The target is an ATP-dependent DNA helicase from an unclassified Synechococcus, possibly a single domain of it.

Target sequence: MMDRVLRQLANWPMSKVDLSRGLGQKTVSGQLNKVIRLLLADGSIGYTIPAKPRSRLQRYRLTDKGRGAVRQRRNMDASREETP

Starting nanobody, numbered sequentially along the chain: QVQLQESGGGLVQAGGSLRLSCAASGSISSGDTLGWYRQAPGKQRELVAVIVSGETDYADSVKGRFTISRDNAKNTVYLQMDSLRPEDTAVYYCNALLSRYYDADYWGQGTQVTVSS

Folding the sequences together gives this model.
Amino acid sequence: MMDRVLRQLANWPMSKVDLSRGLGQKTVSGQLNKVIRLLLADGSIGYTIPAKPRSRLQRYRLTDKGRGAVRQRRNMDASREETP
Amino acid sequence: QVQLQESGGGLVQAGGSLRLSCAASGSISSGDTLGWYRQAPGKQRELVAVIVSGETDYADSVKGRFTISRDNAKNTVYLQMDSLRPEDTAVYYCNALLSRYYDADYWGQGTQVTVSS
């Protein structure tokens, strides 16, 4: 789940509802809430409006660290060998 | 890189109106978070208004009196301030947060607004 959240945010900032929908969930799950908290604490994502945390316009966004994590995983996937 | 330049500040009587402008030199998109903040002497800087993709939000203290807007063709953000009160006296700052960069937070130098009773 963490990986899919990061990949979605690589396109543009998303609300929690947007992220839930992109994961194929009908409602925001407790697991998604926990992943978001971990990514915020880790510094991989941040807020677009930190001065008003409860703003209805609030979205999550990748930080430079989060973008690095997405890029590193893409490089690992692209460099994985296929045996004939 | 983005540079922001505020204008339109000044002295105005209570109940009056003032329009602030923030001209951006550089690429900003509709998905970027643009806002106005203010700082009164001895106080912390506070959010006044924010606009993202044409949608707006405001601090409770200014809701119904202030209007943020954006002209994409002019690359400019506005703050229309009506029914001004002495407590609105502050330096007003324009802010741009680019959606692709957490640390790409751009600020203008500020414009003074003074509301006399």
């Amino acid at each position: 789940m963490m990986d899919r959240v990061l990949r979605q945010l690589a396109n543009w900032p998303m609300s929690k509802v947007d992220l839930s929908r992109g994961l194929g969930q009908k409602t925001v799950s407790g697991q998604l809430n926990k992943v978001i908290r971990l990514l915020l604490a880790d510094g991989s994502i941040g807020y677009t409006i930190p001065a008003k945390p409860r703003s209805r316009l609030q979205r999550y966004r990748l930080t430079d660290k989060g973008r690095g994590a997405v890029r590193q995983r893409r490089n690992m996937d692209a460099s994985r060998e296929e045996t004939p | 890189q983005v540079q922001l330049q505020e204008s339109g500040g000044g002295l105005v009587q209570a109940g009056g109106s003032l329009r602030l402008s923030c001209a951006a030199s550089g690429s900003i998109s509709s998905g970027d978070t643009l806002g106005w903040y203010r700082q009164a002497p001895g106080k912390q800087r506070e959010l006044v208004a924010v606009i993202v993709s044409g949608e707006t939000d405001y601090a409770d203290s200014v809701k119904g009196r202030f209007t943020i807007s954006r002209d994409n063709a002019k690359n400019t953000v506005y703050l229309q301030m009506d029914s001004l009160r002495p407590e609105d006296t502050a330096v007003y700052y324009c802010n741009a947060l680019l959606s692709r960069y957490y640390d790409a937070d751009y600020w203008g130098q500020g414009t003074q607004v003074t509301v006399s009773s």

All structures and binding outcomes described here are computed, and none has been measured.

## Round 1: L98I + Y101V

With L98I + Y101V in CDR3, the nanobody is predicted to bind about as strongly as the starting design. Neither original residue holds a steady contact with the target. Afterwards I98 still has none and V101 only grazes target R67, which probably explains the indifference. The starting design remains the current lead.

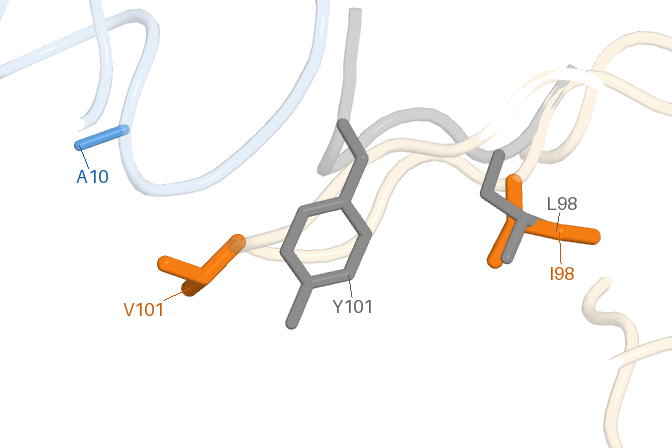
Y101V and L98I with target A10, the old binder overlaid on the new pose; old side chains are gray, new ones orange and target residues blue. Dashes in these pictures mark polar contacts in a single prediction; the text goes by what most predictions agree on, which may be fewer bonds.

## Round 2: T33A + E55I + S99I

With T33A + E55I + S99I, one substitution in each CDR, affinity is expected to decrease. In the current lead, T33 rests against target I49, S99 against target P13, and E55 forms a salt bridge with target R56. The variant cannot be placed reliably, but alanine offers less packing surface and isoleucine cannot pair with a charge, so either loss may contribute.

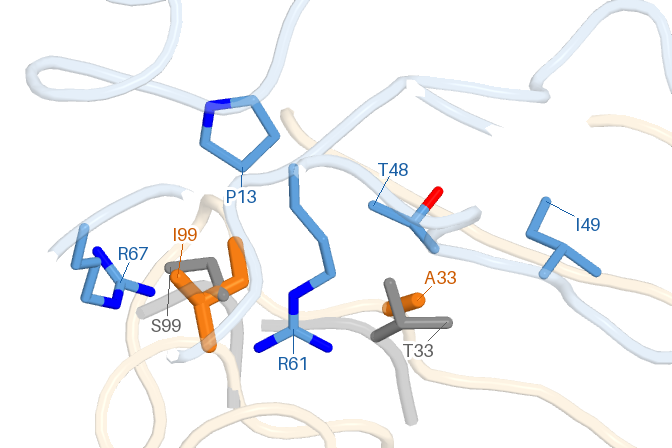
S99I and T33A with target P13, T48, I49, R61 and R67.

## Round 3: D57E + L97V

After D57E + L97V, modelled binding moves upward, and the variant becomes the current lead. In CDR2, the longer E57 keeps the salt bridge to target K52 and hydrogen bond to target S55, and also reaches the backbone of target R56. In CDR3, V97 lies against target T48 and R61 as leucine did.

Elsewhere, binder G31 and S53 gain hydrogen bonds to target R59 and binder D105 pairs with target R61, while binder Y58 loses its backbone bond to target K52. The benefit may lie in this wider adjustment.

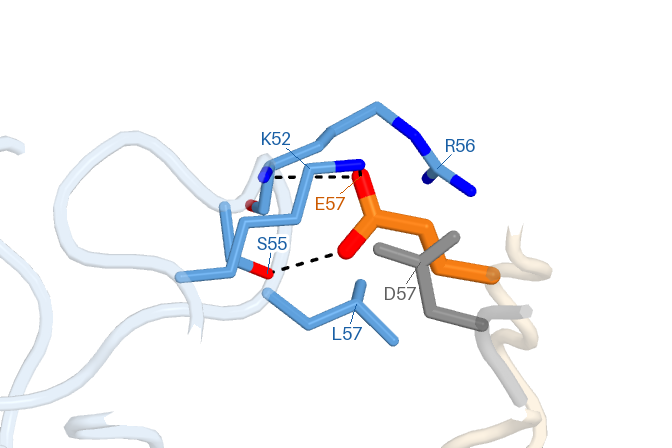
D57E with target K52, S55, R56 and L57.

## Round 4: V52L + D103T + D105Y

The variant V52L + D103T + D105Y is predicted to bind more strongly than the current lead, and replaces it. In CDR3, D103 sat close to target D64, a like charge; neutral T103 hydrogen-bonds to it instead. Y105 gives up a salt bridge to target R61 but hydrogen-bonds to that residue and to the backbone of target Y47, while packing against target T48, P50 and R61.

In CDR2, L52 keeps valine's partners, target L57 and R59. Binder Y102 gains contacts with target P13 and R61, although the bonds from binder G31 and S53 disappear. Relieved repulsion and added aromatic packing are plausible causes, but their shares cannot be separated.

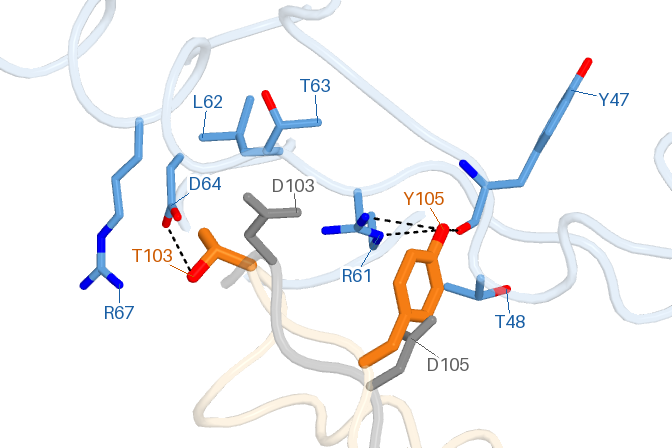
D103T and D105Y with target Y47, T48, R61, T63, D64 and R67.

## Round 5: L52P + Y102W + T103S

With L52P + Y102W + T103S, affinity is expected to fall sharply. No dependable pose emerges, so the explanation rests on the current lead. Proline may distort CDR2 where L52 meets target L57 and R59. Tryptophan may be too large for Y102's place among target A10, W12, P13 and L62, and serine lacks a methyl group that may help T103 pack against target T63 and R67.

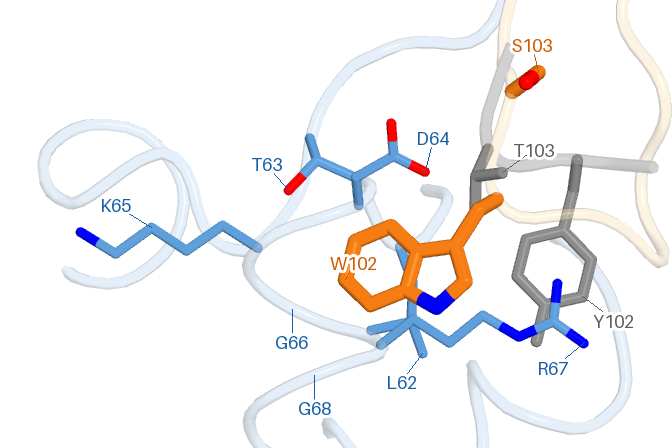
Y102W and T103S overlaid on the earlier pose, with target residues L62 through G68.

## Round 6: E57D + S99K

Computed binding rises after E57D + S99K, and both substitutions are carried forward. In CDR3, S99 only brushed target P13, whereas K99 lies against target W12, a reasonable match between a long cationic side chain and an aromatic ring. The restored D57 still engages target K52 and S55. Binder Y58 regains its backbone bond to target K52, framework L47 meets target I49, and binder L52 leaves target L57.

Since exchanges in both directions at binder position 57 accompany gains, either acid appears acceptable there.

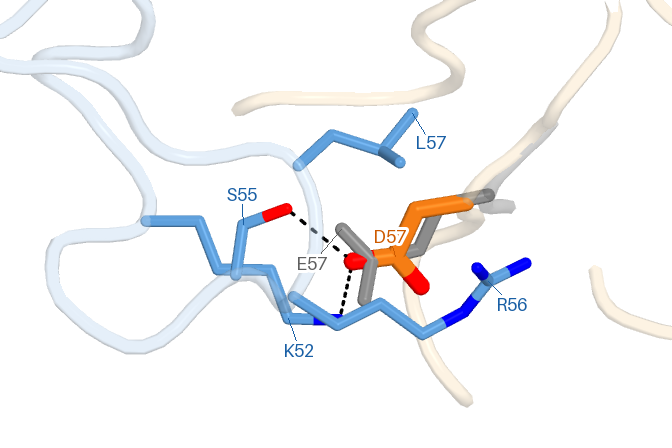
E57D with target K52, S55, R56 and L57.

## Round 7: L52V + Y102K

The variant L52V + Y102K is predicted to bind far more weakly than the current lead. Y102 contacted target A10, W12, P13, R61 and L62; K102 makes only a backbone hydrogen bond to target R67. Neighbouring binder T103 loses target T63, D64 and R67, and V52 touches target L57 in place of R59. Valine served at position 52 in earlier leads, so loss of the tyrosine is the likelier cause.

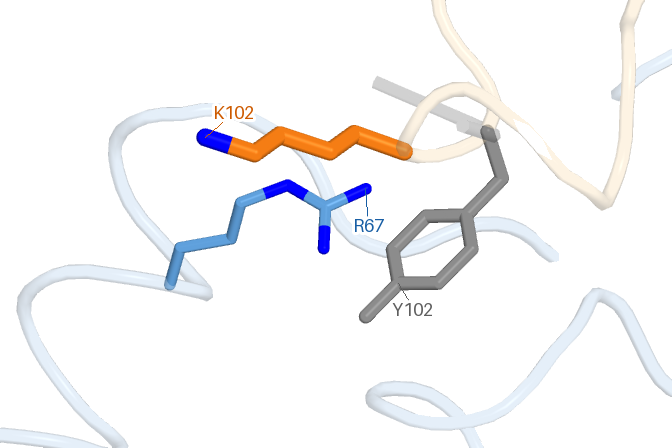
Y102K with target R67, the old binder overlaid on the new pose.

## Round 8: T33I + L52P

With T33I + L52P, a large decrease in affinity is expected. In the current lead, T33 sits against target T48 and I49, and L52 against target R59; the variant's contacts are uncertain. Isoleucine adds bulk and removes a hydroxyl, while proline restricts the backbone. L52P also accompanies the fall in round 5, which casts suspicion on it without isolating it.

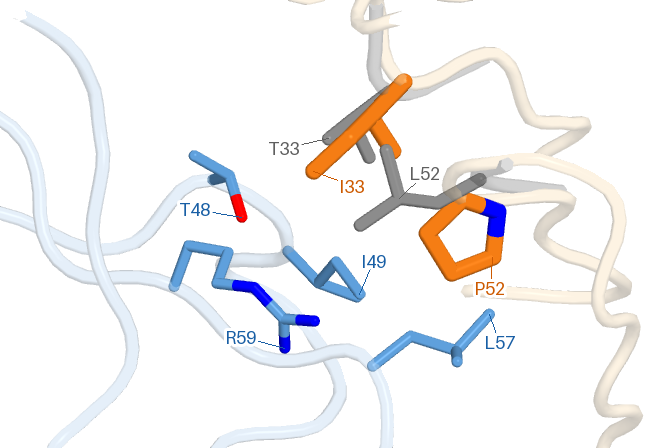
T33I and L52P overlaid on the earlier pose, with target T48, I49, L57 and R59.

## Round 9: L52N + D57V

After L52N + D57V, modelled binding moves steeply downward. The complex has no well-defined arrangement. Valine can supply neither D57's salt bridge to target K52 nor its hydrogen bond to target S55, and polar asparagine is probably a poor replacement for leucine against target R59.

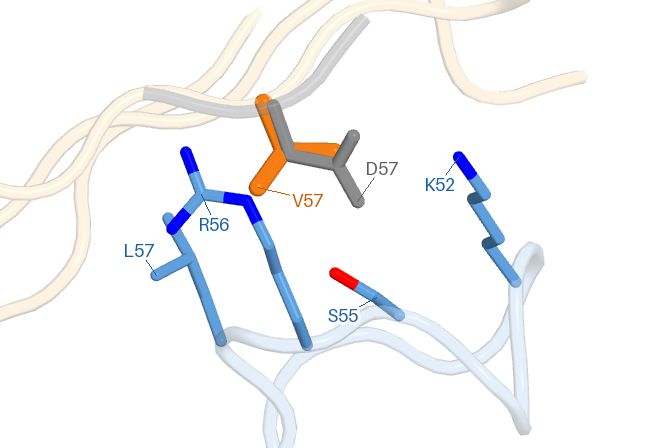
D57V overlaid on the earlier pose, with target K52, S55, R56 and L57.

## Round 10: V50W + D57N + Y102Q

A nanobody carrying V50W + D57N + Y102Q is predicted to bind much more weakly than the current lead. Its position on the target is unresolved, and each substitution could contribute. Tryptophan may crowd target I49, where the small V50 of CDR2 fits. Asparagine removes the charge facing target K52, and glutamine removes the ring beside target W12 and P13.

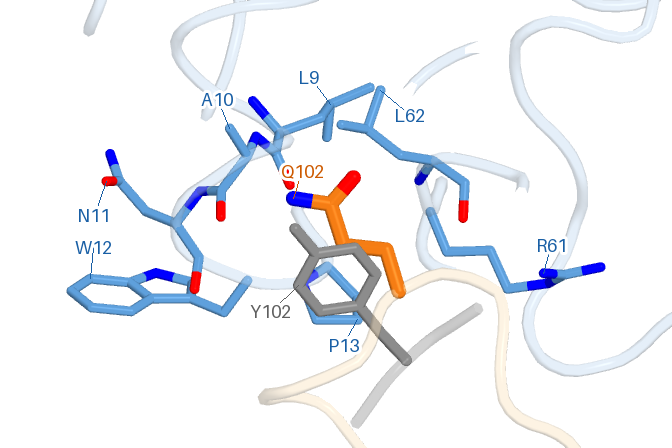
Y102Q overlaid on the earlier pose, with target L9 through P13, R61 and L62.

## Round 11: L52D + Y105A

With L52D + Y105A, predicted affinity drops greatly. Aspartate might in principle pair with target R59, which L52 touches, but no trustworthy pose supports this. Alanine cannot reproduce Y105's side-chain hydrogen bonding or its coverage of target T48, P50 and R61, a likely part of the loss.

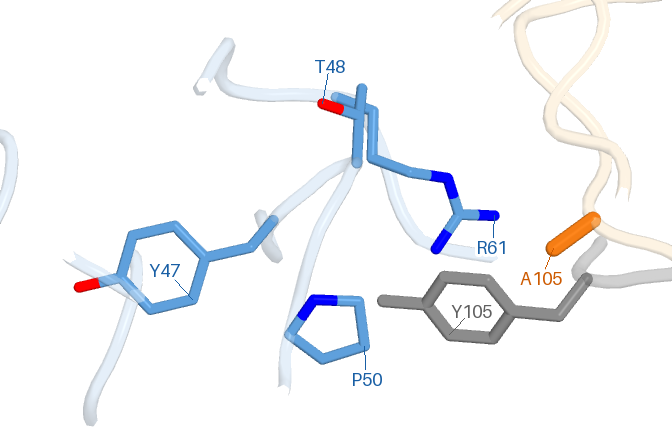
Y105A with target Y47, T48, P50 and R61.

## Round 12: V50Q + Y105Q

Computed binding after V50Q + Y105Q falls far below that of the current lead. The new contacts cannot be assigned. Glutamine can form hydrogen bonds, but it offers neither V50's compact nonpolar surface for target I49 nor Y105's flat ring for target T48 and P50. Polar groups alone may be insufficient along this stretch.

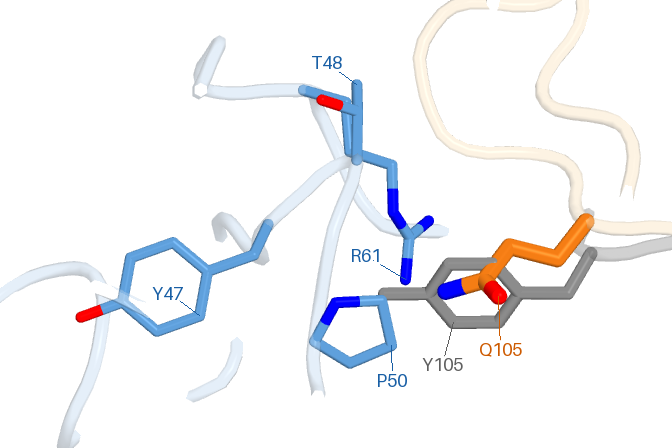
Y105Q overlaid on the earlier pose, with target Y47, T48, P50 and R61.

## Round 13: T56L + Y102H + T103V

The variant T56L + Y102H + T103V is predicted to bind far more weakly than the current lead. Much of the interface nevertheless survives. In CDR2, L56 keeps the backbone bond to target R56. H102 stays beside target A10, W12 and P13 and adds target L9 and N11, but loses target R61 and L62.

V103 has threonine's shape without its hydroxyl and loses the hydrogen bond to target D64, while binder Y105 loses its bond to target R61. These losses may matter, though the contacts only partly explain so large a fall.

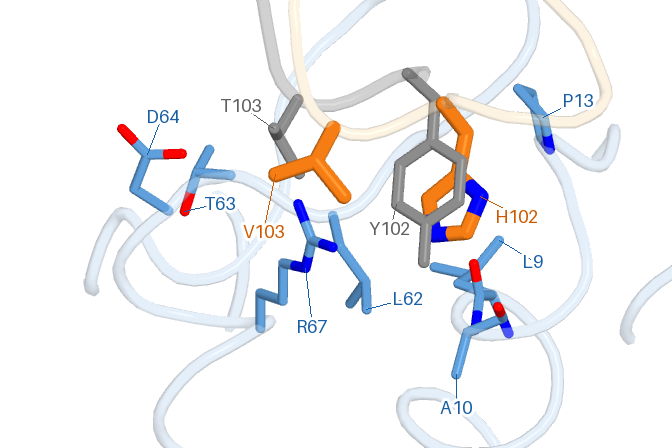
Y102H and T103V with target L9, A10, P13, L62, T63, D64 and R67.

## Round 14: E55D + R100I

With E55D + R100I, affinity is expected to decrease. D55 still touches target L57 but loses the salt bridge to target R56, presumably because aspartate is one methylene shorter. Position 100 in CDR3 has no stable contact before or after. Reach at position 55 is therefore the simpler explanation, although an indirect effect of R100I remains possible.

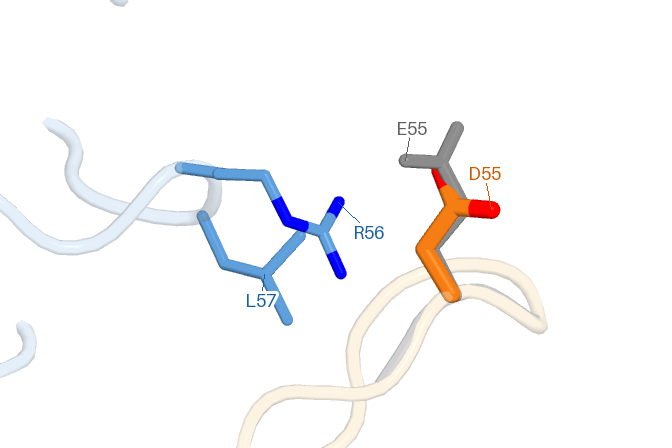
E55D with target R56 and L57.

## Round 15: T33R + Y105N

After T33R + Y105N, modelled binding declines steeply. The variant has no reliable pose. Both original residues rest on the target segment from T48 to P50, where a long, charged arginine may not fit in threonine's space and asparagine probably cannot span the surface that tyrosine covers.

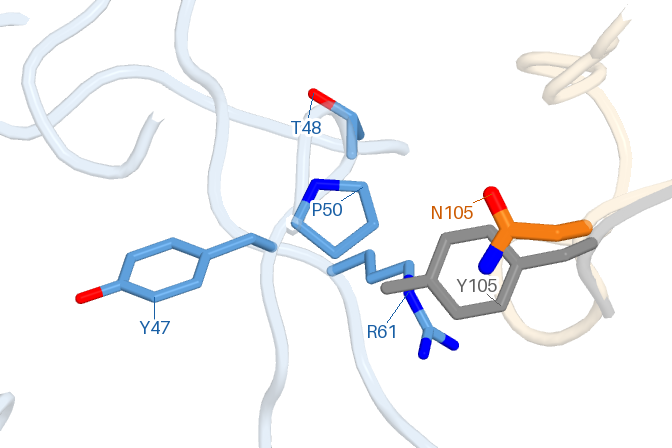
Y105N overlaid on the earlier pose, with target Y47, T48, P50 and R61.

## Round 16: E55Q + D57N + Y58R

The CDR2 variant E55Q + D57N + Y58R is predicted to bind much more weakly than the current lead. Its contacts are undetermined. The amides keep roughly the size of the acids but cannot form their salt bridges to target R56 and K52. Arginine adds positive charge where Y58 bonds through its backbone to target K52. Together they probably spoil the electrostatic match with this basic loop.

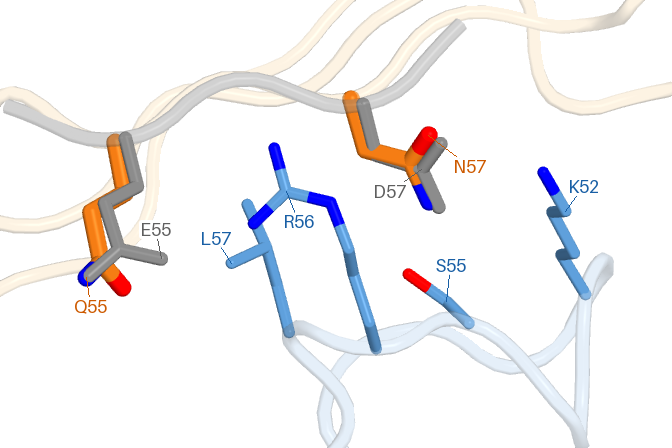
D57N and E55Q overlaid on the earlier pose, with target K52, S55, R56 and L57.

## Round 17: L52F + Y105I

With L52F + Y105I, a large loss of affinity is expected. No convincing pose is found. Phenylalanine may be too bulky for L52's place against target R59, and isoleucine lacks the ring and hydroxyl that Y105 presents near target Y47 and R61. Hydrophobic character alone appears insufficient at one or both positions.

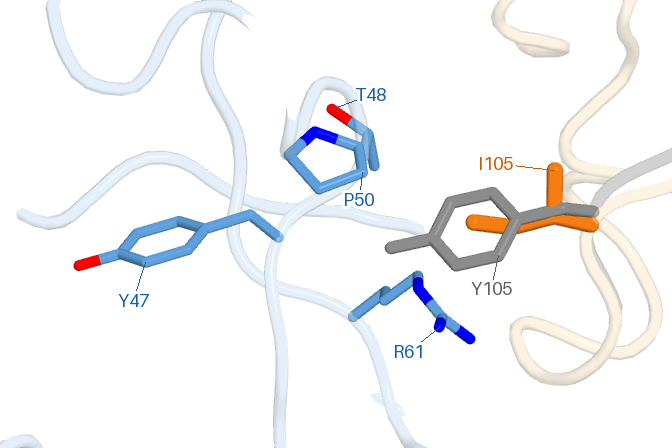
Y105I with target Y47, T48, P50 and R61.

## The resulting design

The best design is the lead from round 6, which differs from the start by V52L + L97V + S99K + D103T + D105Y. It is predicted to bind far more strongly than the starting nanobody, with moderate confidence in the modelled interface.

Final sequence: QVQLQESGGGLVQAGGSLRLSCAASGSISSGDTLGWYRQAPGKQRELVAVILSGETDYADSVKGRFTISRDNAKNTVYLQMDSLRPEDTAVYYCNAVLKRYYTAYYWGQGTQVTVSS

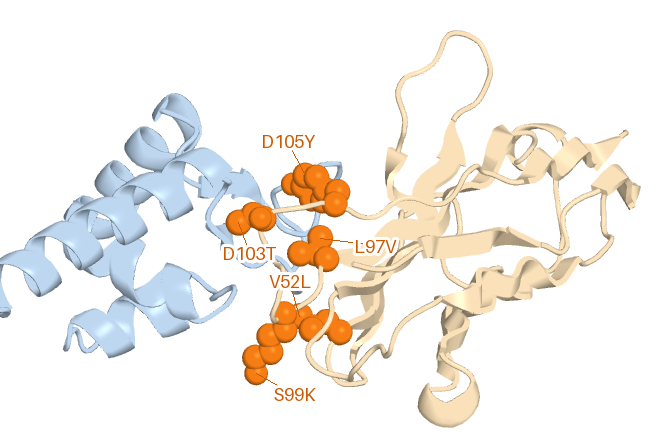
The whole final complex, with the target pale blue, the binder pale orange and side chains that differ from the start as orange spheres.

Because substitutions always come in groups, preferences at single positions are inferences. In CDR3, the predictions favor tyrosine at 102, bridging target A10, W12 and P13 to R61 and L62, and tyrosine at 105, combining packing with hydrogen bonds to target Y47 and R61. They favor neutral, hydrogen-bonding threonine at 103 beside target D64, with V97 against target T48 and K99 against target W12 in support.

In CDR2, they favor acids facing the basic loop: glutamate at 55 to reach target R56, and either acid at 57 for target K52. Modest side chains suit the remaining packing sites, with binder T33 and V50 against target I49, and leucine or valine at binder position 52.

The predictions argue against neutralizing those acids, replacing either interface tyrosine of CDR3, setting a negative charge beside target D64, enlarging binder positions 33 and 50, or placing proline, a polar residue or an aromatic ring at binder position 52.